# Designing a minibinder for an Acidiphilium PEP-CTERM protein

The target is a PEP-CTERM protein-sorting domain-containing protein from Acidiphilium.

Target sequence: MRQKLLAGAAALCTILAMQGAARAGVFDFSYSGVLFGTNTPQSVVGTLTTSGTSSSITAISGTDNGAAITGLSNFQGSDNLLTYPAAPSYVDYNGLGFTTANLSANIYYIFGSYIYEDSHSSLATAGTFTVTPVPEPASLLVLGTGVLGLALVMRKRRAA

Starting binder sequence: QQAEEEKKKLSKEEIKEKTKELLDVVRSFKKKQKENGMAPDSPEYLEFKAKFQELMAELLNAN

Every structure and every effect on binding described here comes from computation, with nothing measured in the laboratory.

## Candidate 1

What happens when the binder's second helix takes Phe29 to Ile and Gln33 to Asp?

Prediction: The candidate ranks lower, and the starting design remains the parent. Phe29 lies against the target's Tyr93, Ile110 and Phe111, whereas the smaller Ile reaches only Phe111. Asp33 keeps Gln's contact with Tyr93 and adds a hydrogen bond to it. Losing the ring that spans this hydrophobic patch may outweigh that bond, though neither substitution is tested alone.

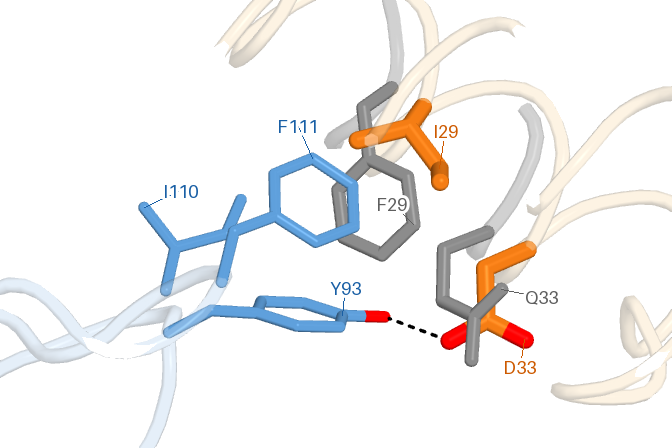
Phe29 to Ile and Gln33 to Asp beside target Tyr93, Ile110 and Phe111, with old side chains gray, new ones orange and target residues blue. These views use one predicted model apiece and draw its polar contacts as dashes; the text goes by what most predictions agree on, which may be fewer bonds.

## Candidate 2

How do Thr19 to Ile and Gln33 to Leu, both in helix 2, fare?

Prediction: This pair ranks lower and is dropped. Ile19 adds target Phe36 to Thr's contact with Leu123, and Leu33 rests on target Tyr93 as Gln does. However, the binder's Phe29 again loses touch with Tyr93, a possible reason the extra hydrophobic contact does not pay off.

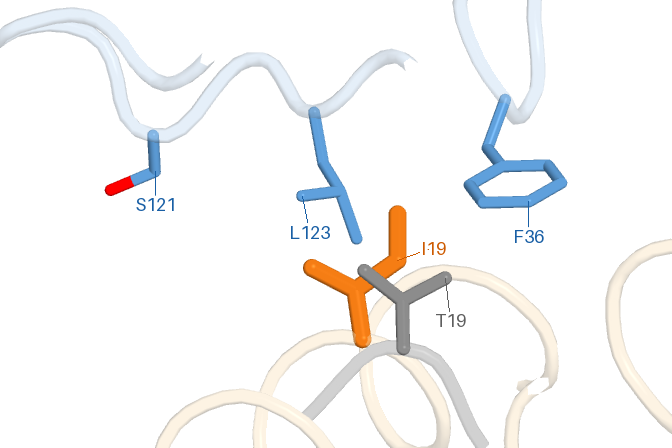
Thr19 to Ile near target Phe36, Ser121 and Leu123.

## Candidate 3

What follows from Ile15 to Val, Lys16 to Leu and Lys30 to Arg along helix 2?

Prediction: Together they rank higher, making this the new parent. Val15 settles against target Phe36 and Gly37, which Ile only grazes. Leu16 meets target Leu123, where Lys has no lasting contact. Arg30 retains Lys's packing and backbone hydrogen bond with target Tyr93 and also reaches Tyr108. The binder's Leu22 now touches Phe36 too. Better coverage of the target's hydrophobic loop residues plausibly helps, but no single substitution can take the credit.

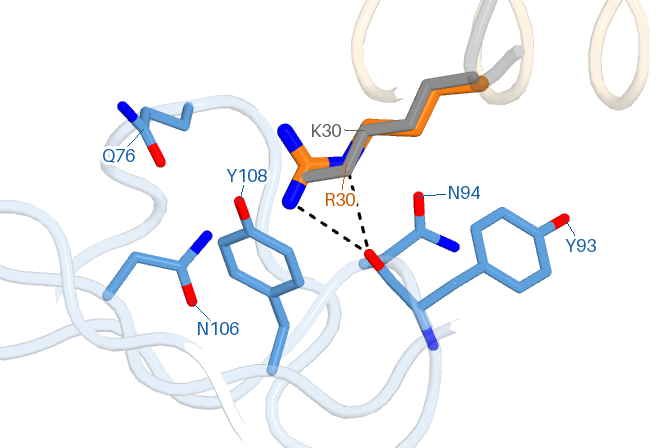
Lys30 to Arg near target Tyr93, Asn94 and Tyr108.

## Candidate 4

Where do Leu23 to Lys in helix 2 and Met56 to Leu in helix 3 leave the design?

Prediction: It ranks higher and becomes the parent. Leu23 contacts target Glu117 and Ala124. Lys keeps the Glu117 contact and forms hydrogen bonds to the backbone of target Ser122 and Leu123. A flexible, positive side chain seems well suited to an acidic neighbor and backbone carbonyls. Leu56 holds Met's contact with target Phe36 but gives up Ala126. Elsewhere, binder Leu16 gains target Ser122, while Leu22 loses Phe36 and Arg30 loses Tyr108. The new hydrogen bonds may explain the gain, although Leu56 could contribute.

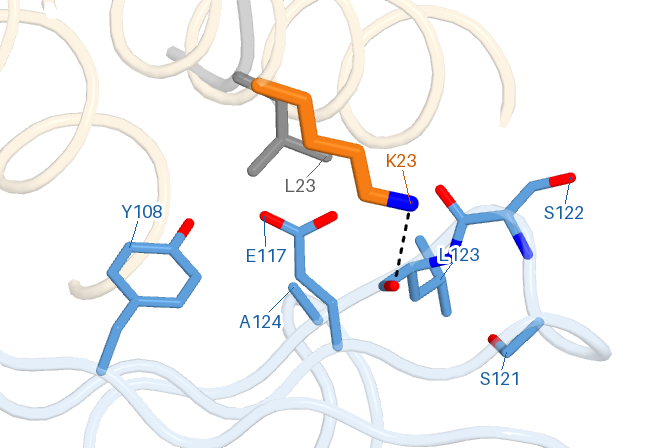
Leu23 to Lys near target Glu117, Ser122, Leu123 and Ala124.

## Candidate 5

What comes of Glu4 to Leu in helix 1 and Ala57 to Glu in helix 3?

Prediction: The ranking is about the same, so the parent stays. Neither position has a steady contact with the target before or after.

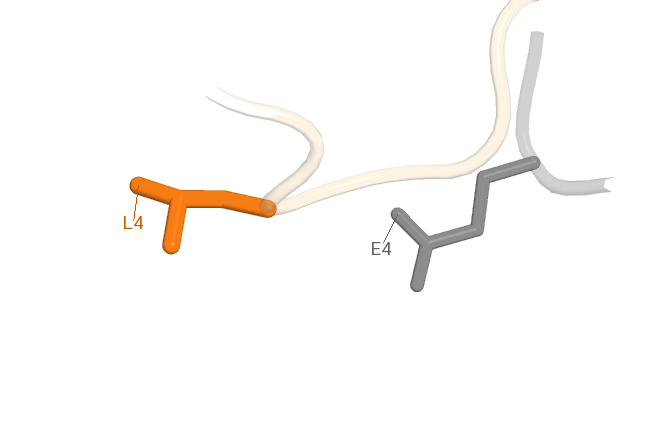
Glu4 to Leu, with the old binder overlaid on the new pose and no target residue nearby.

## Candidate 6

How does the binder respond to Glu5 to Pro, Leu22 to Phe and Phe48 to Asp, one in each helix?

Prediction: It ranks about level with the parent, which is kept. Position 5 stays off the interface. Unlike Leu, Phe22 reaches target Phe36 and Ile115, but binder Gln53 loses its hydrogen bond to the backbone of target Phe111. Asp48 still touches Phe111 despite replacing an aromatic ring. Gains and losses may cancel, or all may be minor.

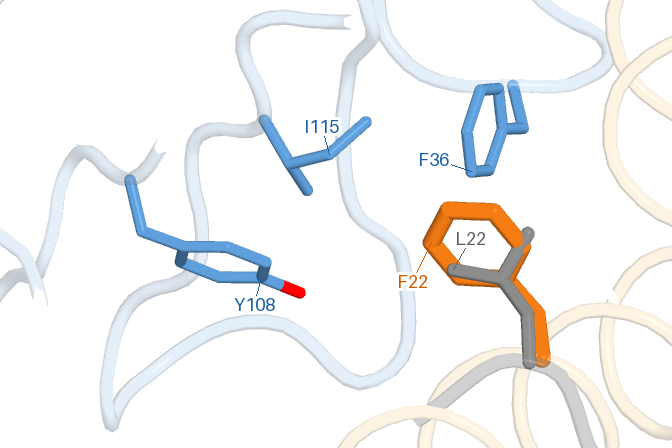
Leu22 to Phe near target Phe36, Tyr108 and Ile115.

## Candidate 7

What is the effect of Gln53 to Leu and Leu60 to Gln in helix 3?

Prediction: Little changes in rank, and neither is carried forward. Leu53 cannot make Gln's hydrogen bond to the target's Phe111 backbone and only brushes that residue. Leu60 grazes target Phe36 and Ala126, and Gln grazes just Ala126. Both sites appear peripheral.

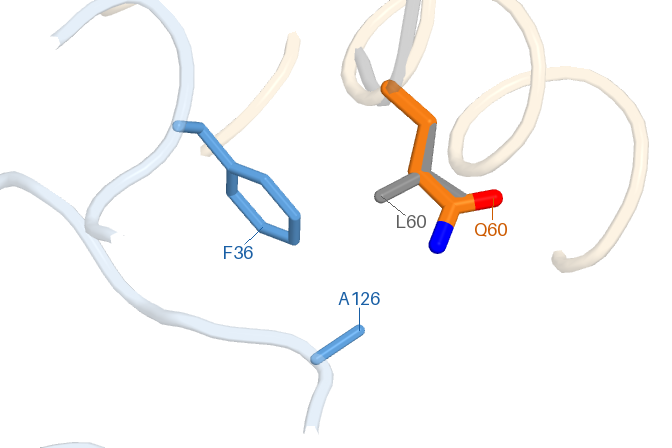
Leu60 to Gln near target Phe36 and Ala126.

## Candidate 8

What about Lys12 to Pro and Leu22 to Phe in helix 2, with Glu58 to Tyr in helix 3?

Prediction: This candidate roughly ties with the parent and is set aside. Positions 12 and 58 stay clear of the target. Phe22 again reaches target Phe36 and Ile115, and binder Gln53 again loses its hydrogen bond.

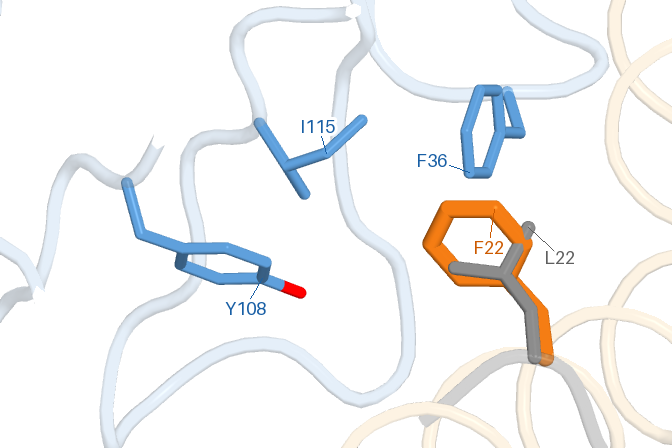
Leu22 to Phe beside target Phe36, Tyr108 and Ile115.

## Candidate 9

How does Glu13 to Ala in helix 2 combine with Gln53 to Leu?

Prediction: The rank holds steady, as does the parent. Position 13 has no regular target partner, so this is a cleaner test of Leu53. Its lost hydrogen bond to target Phe111 appears dispensable.

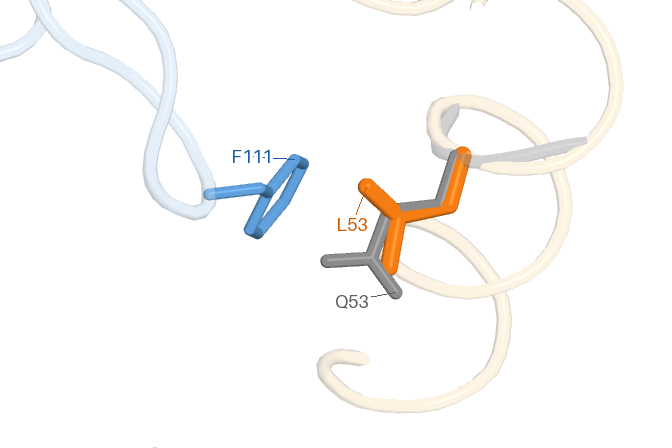
Gln53 to Leu beside target Phe111.

## Candidate 10

What do Lys31 to Arg in helix 2 and Phe48 to Asp in helix 3 do?

Prediction: They leave the ranking essentially unchanged and are not kept. Position 31 remains outside the interface. Asp48 contacts target Phe111 just as Phe does, suggesting that this contact does not require an aromatic partner.

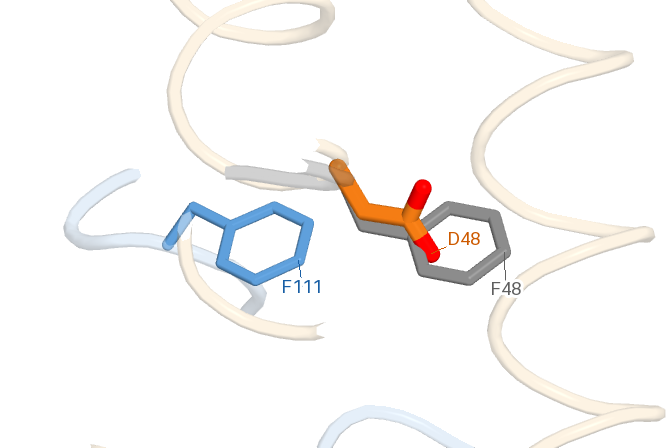
Phe48 to Asp beside target Phe111.

## Candidate 11

How do Lys12 to Pro and Lys18 to Ala in helix 2 compare with the parent?

Prediction: They rank about equally, and the parent stands. Neither lysine nor its replacement engages the target, so these positive charges seem unimportant to the interface.

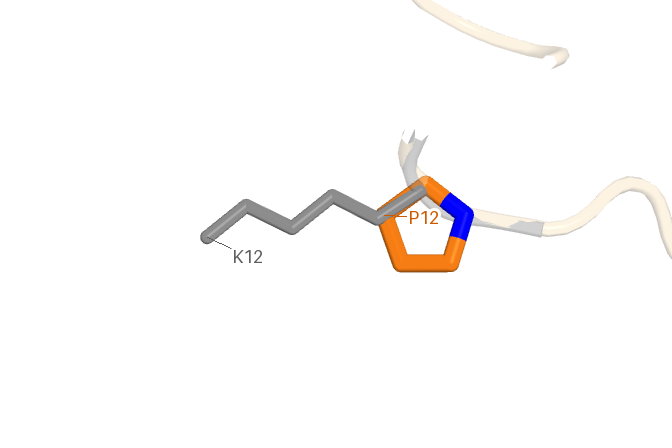
Lys12 to Pro, with no target residue close enough to draw.

## Candidate 12

What results from Glu14 to Asp and Leu22 to Phe in helix 2?

Prediction: No clear change in rank follows, so the parent is retained. Position 14 stays out of contact. Phe22 adds target Phe36 and Ile115 while binder Gln53's hydrogen bond disappears. Since that bond seems dispensable, the added packing is probably worth little too.

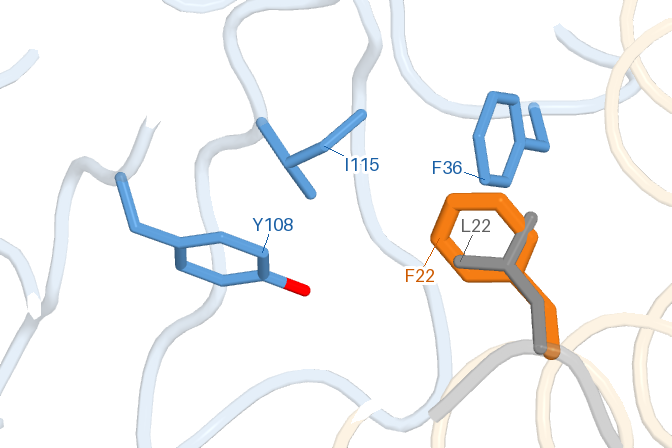
Leu22 to Phe with target Phe36, Tyr108 and Ile115.

## Candidate 13

What happens with Leu10 to Pro, in the loop before helix 2, and Lys18 to Ala?

Prediction: The candidate ranks alongside the parent without replacing it. Proline restricts the backbone, but neither site makes a lasting target contact in either design.

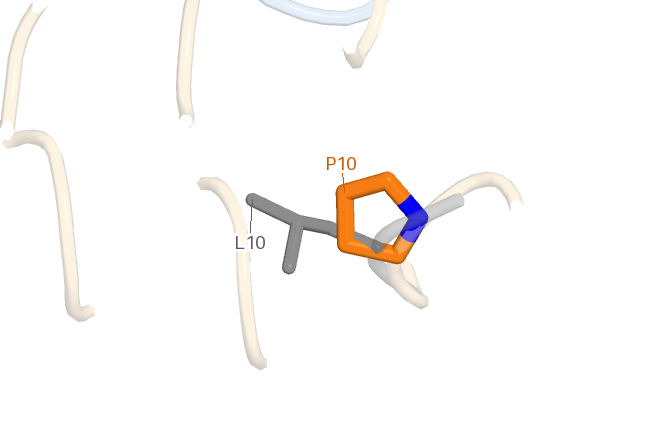
Leu10 to Pro, with no target residue in range.

## Candidate 14

How does helix 3 take Tyr45 to Phe, Leu60 to Ile and Ala62 to Arg?

Prediction: The ranking barely moves, and the parent continues. Phe45 lies against target Phe111 as Tyr does, so the hydroxyl looks unnecessary. Ile60 retains only a faint touch on target Ala126, and Arg62 loses Ala's marginal contact with target Gly37.

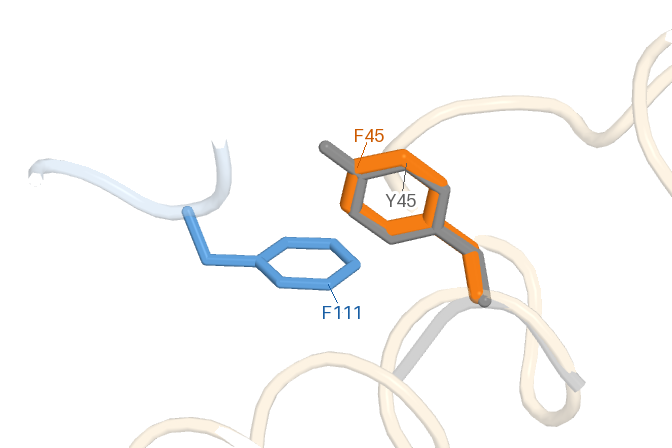
Tyr45 to Phe beside target Phe111.

## Candidate 15

What follows from Leu56 to Ile, Leu60 to Val and Ala62 to Arg in the same helix?

Prediction: These rank much like the parent and are not adopted. Ile56 trades Leu's packing against target Phe36 for glancing contacts with Phe36, Ser113, Ile115 and Ala126. Val60 remains marginal, and Arg62 has no steady partner. Binder Leu22 regains Phe36, perhaps compensating.

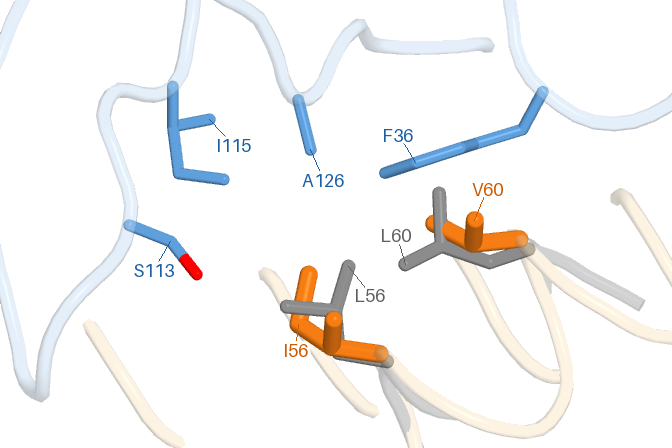
Leu56 to Ile and Leu60 to Val near target Phe36, Ser113, Ile115 and Ala126.

## Candidate 16

How do Arg30 to Ile in helix 2, with Lys49 to Leu and Leu60 to Ala in helix 3, fare?

Prediction: The result is a near tie, leaving the parent in place. Ile30 keeps Arg's packing on target Tyr93 without the backbone hydrogen bond. Leu49 preserves Lys's contact with target Phe111, while Ala60 falls out of reach. Binder Gln53 also loses its hydrogen bond. New contacts may offset these losses: binder Lys34 bonds to target Asn94, and Leu22 meets Phe36.

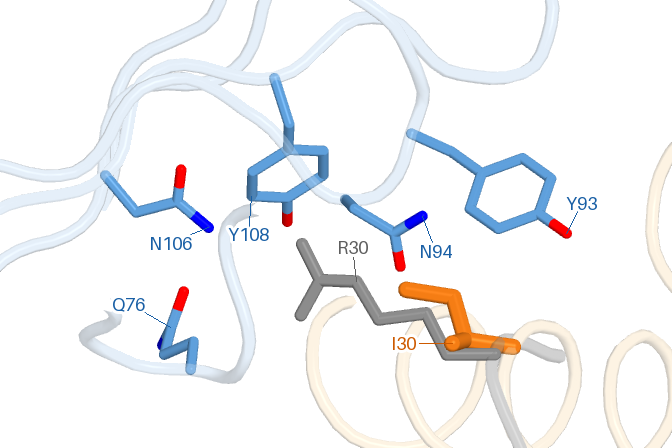
Arg30 to Ile near target Tyr93, Asn94 and Tyr108.

## Candidate 17

What comes of Lys23 to Glu and Phe29 to Asn in helix 2, with Lys49 to Ala in helix 3?

Prediction: This candidate ranks far lower and is discarded. No reliable bound arrangement emerges, so only the parent's contacts offer clues. Glu23 would put a negative charge beside target Glu117 and could not donate Lys's hydrogen bonds to the Ser122 and Leu123 backbone. Asn29 removes the ring spanning target Tyr93, Ile110 and Phe111, and Ala49 shortens another Phe111 partner. Any or all could be responsible.

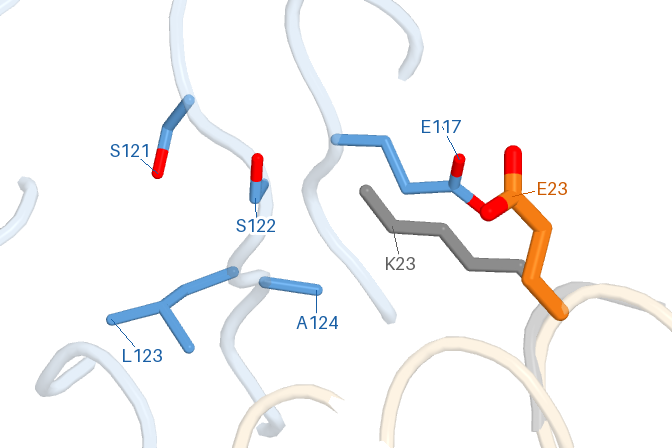
Lys23 to Glu near target Glu117, Ser122 and Leu123, with the variant overlaid on the parent's pose.

## Candidate 18

What is the effect of Glu6 to Arg in helix 1 together with Leu22 to Phe?

Prediction: The rank is practically the same, and the parent is kept. The charge reversal lies outside the interface. Phe22 again meets target Phe36 and Ile115, binder Gln53 loses its hydrogen bond, and binder Arg30 regains target Tyr108, with no evident net benefit.

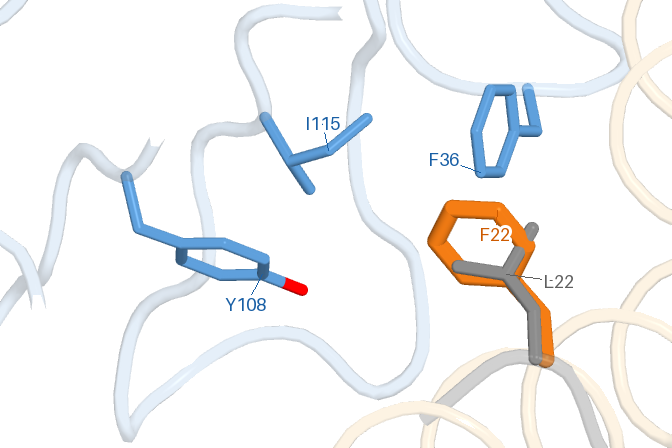
Leu22 to Phe alongside target Phe36, Tyr108 and Ile115.

## Candidate 19

How do Gln2 to Ser, near the binder's N-terminus, and Arg30 to Lys and Gln33 to Met in helix 2 compare?

Prediction: They rank on a par with the parent, which stays. Position 2 remains out of contact. Lys30 still lies against target Tyr93 but shifts the hydrogen bond from that residue's backbone to Gln76's. Met33 preserves Gln's contact with Tyr93. Arg itself therefore seems unnecessary at position 30.

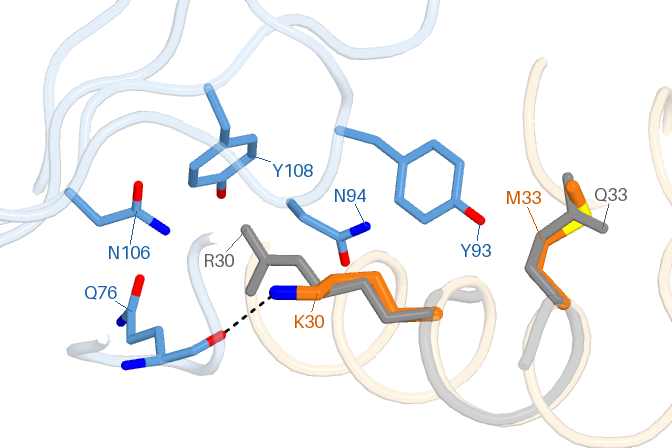
Arg30 to Lys and Gln33 to Met near target Gln76, Tyr93 and Tyr108.

## The resulting design

Candidate 4 is the best overall, ranking higher than the start with a confidently predicted interface. It carries Ile15 to Val, Lys16 to Leu, Leu23 to Lys, Lys30 to Arg and Met56 to Leu.

Final binder sequence: QQAEEEKKKLSKEEVLEKTKELKDVVRSFRKKQKENGMAPDSPEYLEFKAKFQELLAELLNAN

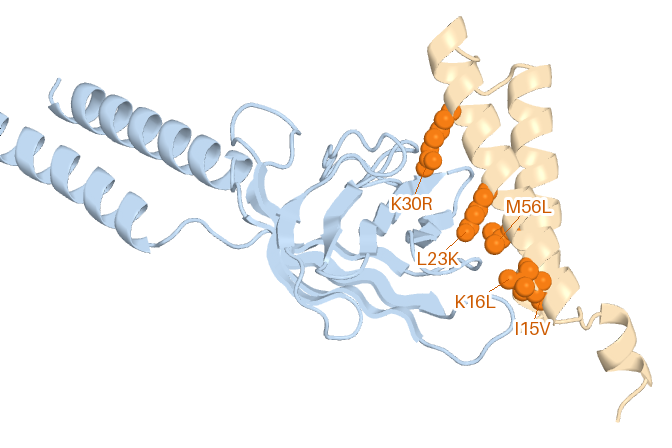
The final complex, with the target pale blue, the binder pale orange and side chains that differ from the start as orange spheres.

## What this target wants from a binder

The predictions favor helices 2 and 3 covering two hydrophobic patches. Around target Tyr93, Tyr108, Ile110 and Phe111, binder Phe29 appears central, supported by Val26 and Phe52, which are never varied, and an aromatic ring at 45. Around target Phe36 and Leu123, the favored design places aliphatic side chains at 15, 16, 56 and 59, alongside Thr19. Between the patches, it uses Lys23 to meet target Glu117 and donate hydrogen bonds to the neighboring loop's backbone.

Binder positions 30, 33, 48 and 49 accept some variety while keeping their packing, and 53, 60 and the sites off the interface appear tolerant. A larger ring at 22 adds contacts without a predicted gain.

The predictions argue against shrinking Phe29, loosening its contact with target Tyr93, or placing an acid at binder position 23, though each warning comes from substitutions made in combination.